Biochemist: The target is a glutaredoxin family protein from Tessaracoccus: MPSRVLLLTRTGCHLCEEAESAVAAVCEEVGASWRLVDVDTDANLRAHWTDHVPVTFVDGELHGRWFVEPDRLKQALATGVPDPMPVDWLPSASGPR

The starting binder is a nanobody, numbered sequentially: EVQLQASGGGLVQAGGSLRLSCAASGRTYSIVTMAWFRQAPGKEREFVTAIRVLSGTTSYTDSVKGRFTISRDNAKNTVYLEMNSLKPEDTAVYYCATALEGTARIPTRAEQYDYWGQGTQVTVSS

Structural biologist: All structures and binding effects here are computed predictions, not experimental findings.

Biochemist: What would you anticipate from G102R in the binder's CDR3?

Structural biologist: A predicted decline. Flexible glycine becomes long, positive arginine, but neither design docks convincingly, so contacts cannot explain it. The starting sequence remains the template, our best design so far.

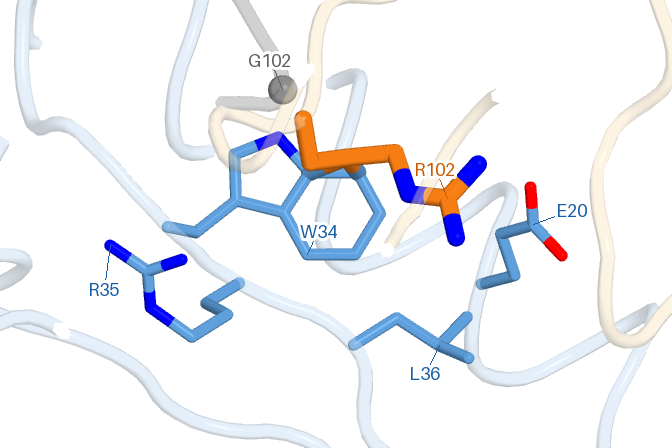
G102R with target E20, W34, R35 and L36; close-ups show old side chains in gray, new ones in orange and target residues in blue. Only one of the repeated predictions is pictured each time, with dashes for its possible hydrogen bonds; the text counts only contacts that most of the models share.

Biochemist: Would the R52W/T103G mutant be expected to lose grip?

Structural biologist: Yes, its modelled grip loosens. CDR2 trades a charge for an aromatic ring and CDR3 loses a side chain, still without a reliable placement. Neither edit is kept.

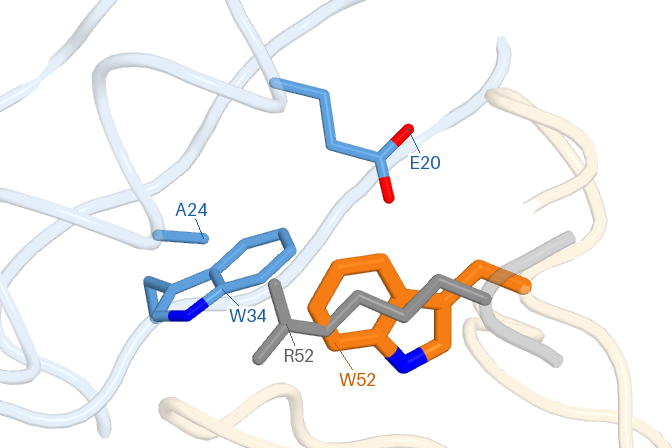
R52W with target E20, A24 and W34.

Biochemist: Compared with the template, does Y29D/E101N improve predicted binding?

Structural biologist: No, it declines. CDR1 gains an acid in place of a ring, while CDR3 loses an acid. Docking remains too uncertain to say why, and the template stays.

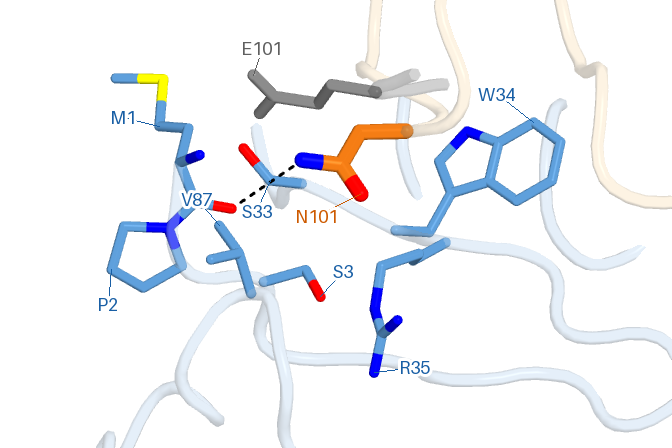
E101N with target M1, S3, S33, W34 and R35.

Biochemist: How would you classify L100D/G102S: predicted binding increased, decreased or unchanged?

Structural biologist: Decreased. Both edits make CDR3 more polar, but there are no trustworthy contacts to interpret. Both are dropped.

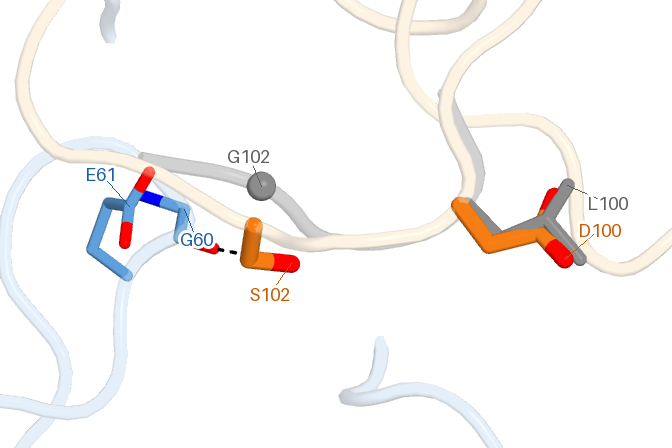
L100D/G102S with target G60 and E61, the old binder laid onto the new pose.

Biochemist: Would L54V/A110P be expected to raise or lower binding?

Structural biologist: Raise it, most likely, and a well-defined complex now appears. In CDR2, V54 sits against the target's helical C16, E17 and E20 and strand residue L36. Compact, nonpolar valine plausibly fits between helix and strand. P110 makes no consistent target contact but could stiffen CDR3, so neither edit gets sole credit. This mutant becomes the template.

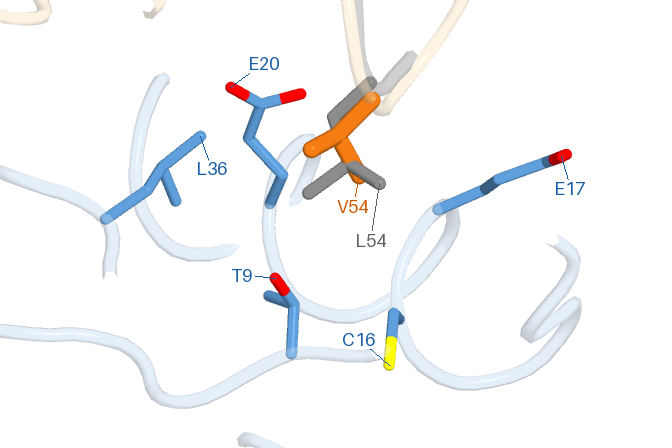
L54V with target T9, C16, E17, E20 and L36.

Biochemist: What do you anticipate for E101Y/G102Y?

Structural biologist: A steep predicted decline. In the template, E101 rests against target M1 and S33 and hydrogen-bonds to S33, while G102 makes a backbone-to-backbone hydrogen bond with target W34. With the tyrosines, docking becomes uncertain. Two rings may crowd this close approach to the strand. The template stands.

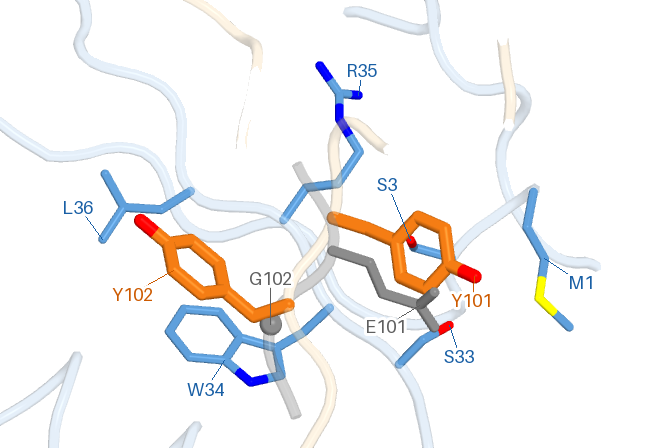
E101Y/G102Y with target M1, S33, W34 and R35.

Biochemist: Would S30E/A104F loosen the modelled grip?

Structural biologist: Yes, greatly, and the defined binding mode is lost. In CDR1, S30 only grazes target L36; in CDR3, A104 lies against target E28. A charge beside leucine or a large ring against the helix could each be costly. Neither is kept.

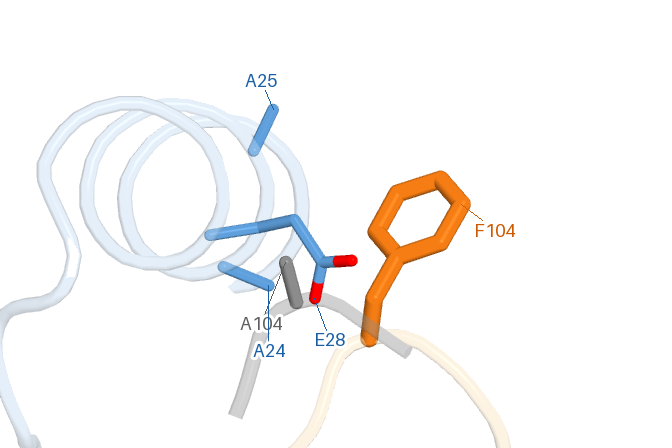
A104F with target A24, A25 and E28.

Biochemist: Does G102Y/R105Y improve on the template's predicted binding?

Structural biologist: No, it falls sharply, with no dependable placement. Tyrosine cannot reproduce the salt bridge from CDR3's R105 to target E28, and the glycine that bonds to target W34 is replaced too. Either might account for it, and we discard both.

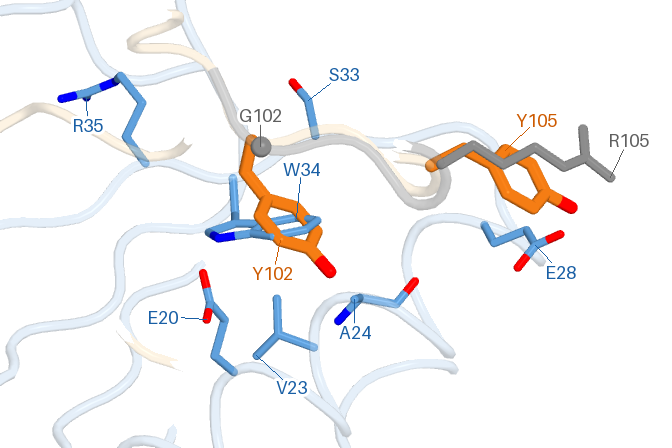
G102Y/R105Y laid onto the template's pose, with target E20, A24, E28 and W34.

Biochemist: And G102S alone: increased, decreased or unchanged?

Structural biologist: Greatly decreased, in the prediction. Even a small serine leaves the binder without a convincing position. Since the template's bond to target W34 uses backbone atoms, I infer that it needs glycine's close approach or unusual backbone angles. G102 stays.

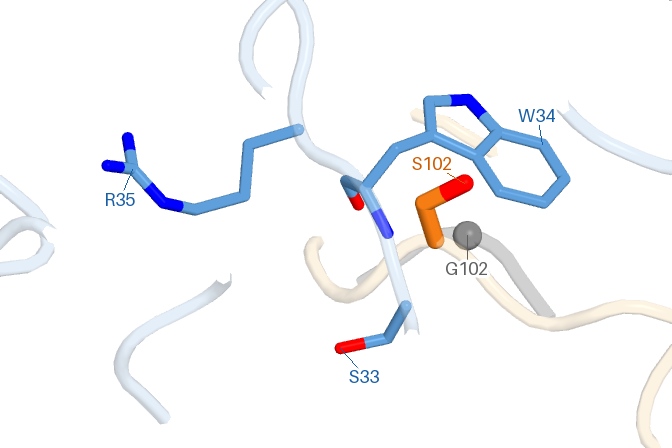
G102S laid onto the template's pose, with target S33, W34 and R35.

Biochemist: Should Y29I raise or lower predicted binding?

Structural biologist: Neither; it is likely about unchanged. In CDR1, Y29 leans on target T41, whereas I29 leans on target D38. The ring seems dispensable, with one packing contact substituting for another. The template keeps Y29.

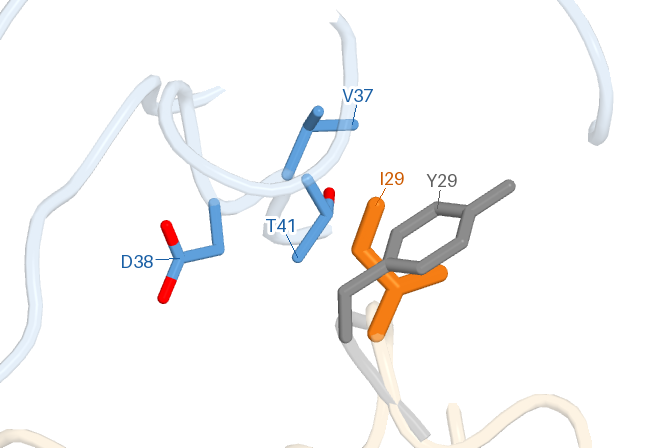
Y29I with target V37, D38 and T41.

Biochemist: What outcome would you anticipate for V54K/S55R?

Structural biologist: A large predicted decline, with no settled complex. The template's V54 nestles between the target's helix and L36, and S55 hydrogen-bonds to target E20 through both backbone and side chain. Positive charges might seem suited to target E17 and E20, but these long side chains probably do not fit. Both are dropped.

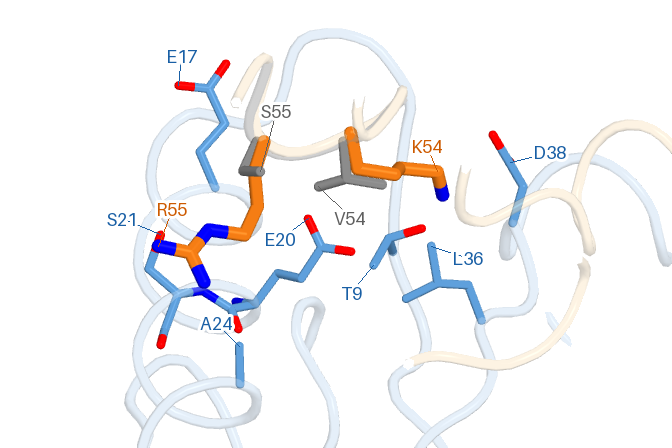
V54K/S55R laid onto the template's pose, with target E17, E20, S21 and L36.

Biochemist: Would R27H/R52L be expected to lose grip?

Structural biologist: Yes, a great deal, and the predicted docking becomes unreliable. Binder R27 hydrogen-bonds to the backbone of target V87, and R52 lies against target W34. Arginine's long, flat-ended side chain suits a tryptophan ring in a way leucine may not, though the edits cannot be separated. Both arginines remain.

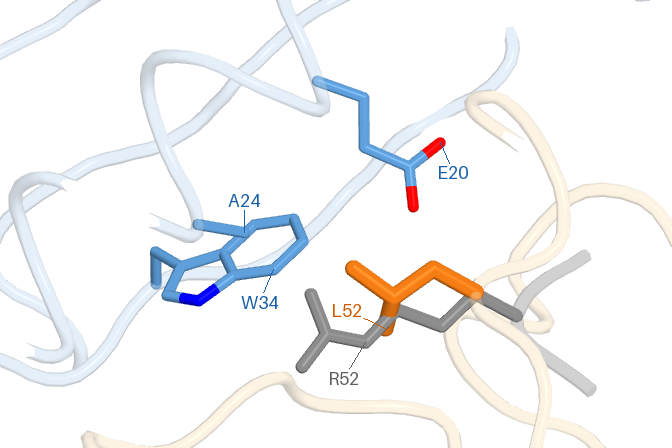
R52L with target E20, A24 and W34.

Biochemist: Against the template, is predicted binding improved with S55N?

Structural biologist: No, it is on a par. Serine's hydrogen bonds to target E20 disappear, and N55 merely brushes target E28, farther along the helix. That suggests a shifted binding mode, though the contacts do not explain the even outcome. We retain S55.

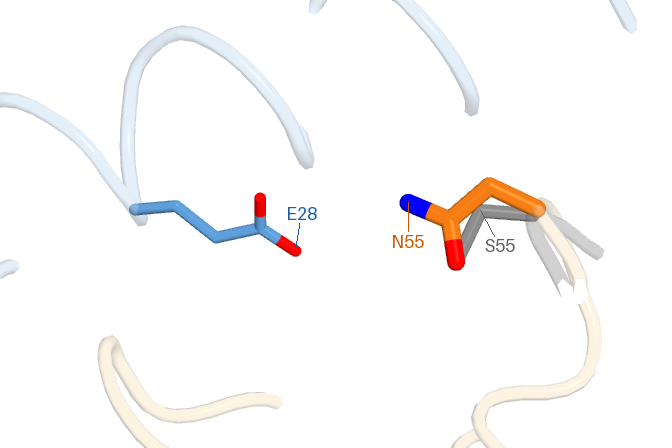
S55N with target E28, the old binder laid onto the new pose.

Biochemist: How would you classify the predicted effect of Y29F/R105W on binding?

Structural biologist: Strongly decreased, with no credible docking. Phenylalanine keeps the ring that meets target T41, whereas tryptophan removes the charge that pairs with target E28. Since position 29 tolerates isoleucine, I suspect R105W, though it is not isolated. The template stays.

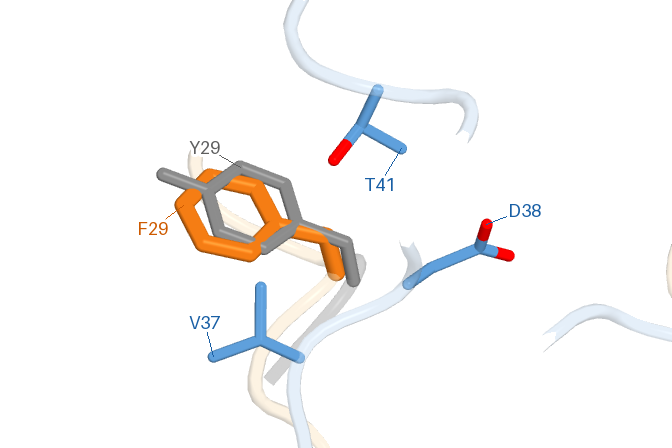
Y29F with target V37, D38 and T41.

Biochemist: Would R27L/Y29G be expected to raise or lower binding?

Structural biologist: Raise it substantially, most likely. R27's bond to target V87 goes, and L27 has no lasting contact. G29 gives up tyrosine's packing on target T41 and lightly touches target L36, V37 and D38. Meanwhile, binder S30 gains a hydrogen bond to the target's L36 backbone, and S55 adds packing against target E20. A trimmer CDR1 may settle closer to the strand. The pair shares the credit and enters the template.

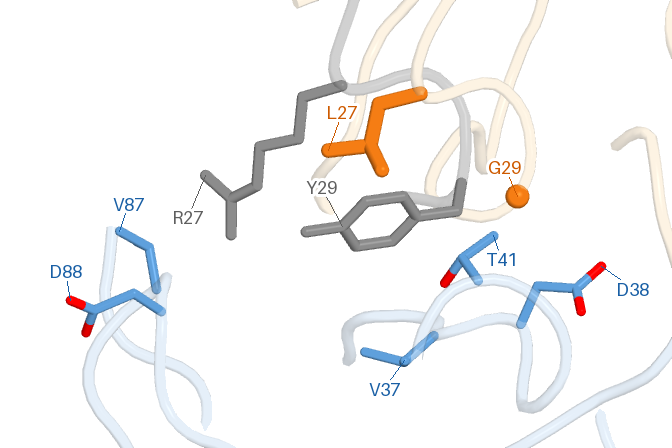
R27L/Y29G with target V37, D38, T41, V87 and D88.

Biochemist: What would you anticipate from A104G?

Structural biologist: A large predicted improvement. Where A104 presses on target E28, G104 lightly meets target A24, C27, E28 and W34, and binder R105 gains packing against E28. Removing the methyl group probably lets CDR3 lie closer between helix and strand. This edit is kept.

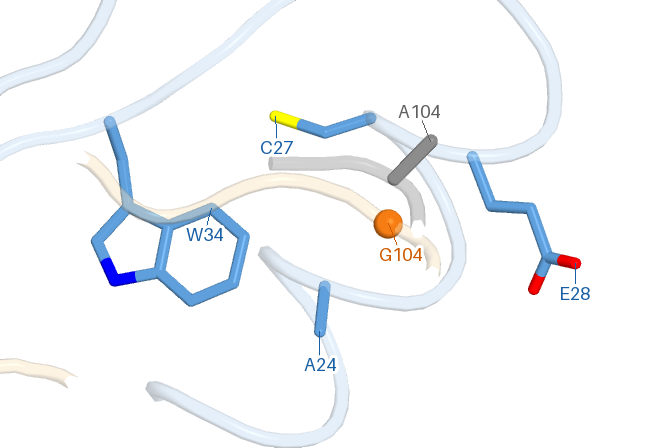
A104G with target A24, C27, E28 and W34.

Biochemist: Which design comes out best overall?

Structural biologist: The one carrying R27L/Y29G/L54V/A104G/A110P, predicted to bind far better than the start, with a confidently modelled interface: EVQLQASGGGLVQAGGSLRLSCAASGLTGSIVTMAWFRQAPGKEREFVTAIRVVSGTTSYTDSVKGRFTISRDNAKNTVYLEMNSLKPEDTAVYYCATALEGTGRIPTRPEQYDYWGQGTQVTVSS

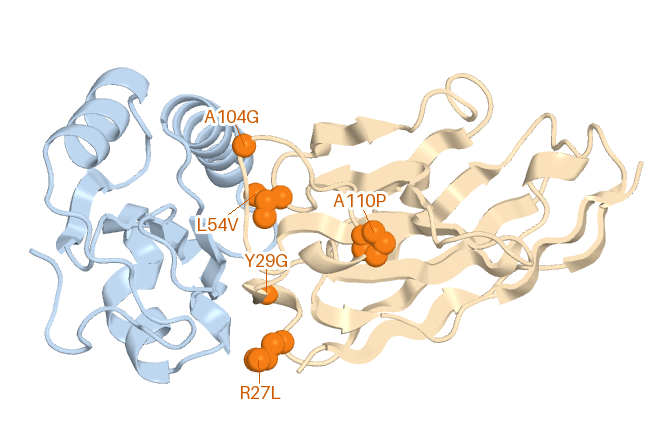
The whole final complex, with the target pale blue, the binder pale orange and side chains that differ from the start as orange spheres.

Biochemist: So what does this target want from a binder?

Structural biologist: The predictions favor a close fit along the target's W34–L36 strand and neighboring helix. On the strand side, binder G102 bonds to the W34 backbone, and small, polar S30 to the L36 backbone. Nonpolar V32 covers target W34 and L36, long R52 lies against W34, and E101 hydrogen-bonds to adjacent target S33.

Along the helix, they favor compact V54 against target C16 and E20, with small, polar S55 bonding to E20, although asparagine fares similarly there. Positive side chains meet the target's acids: framework K76 forms a salt bridge with E17, and R105 packs against E28. Glycine is favored at binder positions 102 and 104, and at 29 together with L27.

They argue against replacing G102, even with serine. With less certainty, because those edits come in pairs, they also disfavor aromatic rings at binder positions 101, 104 and 105, long positive side chains at 54 and 55, an acid at 30, and loss of R52.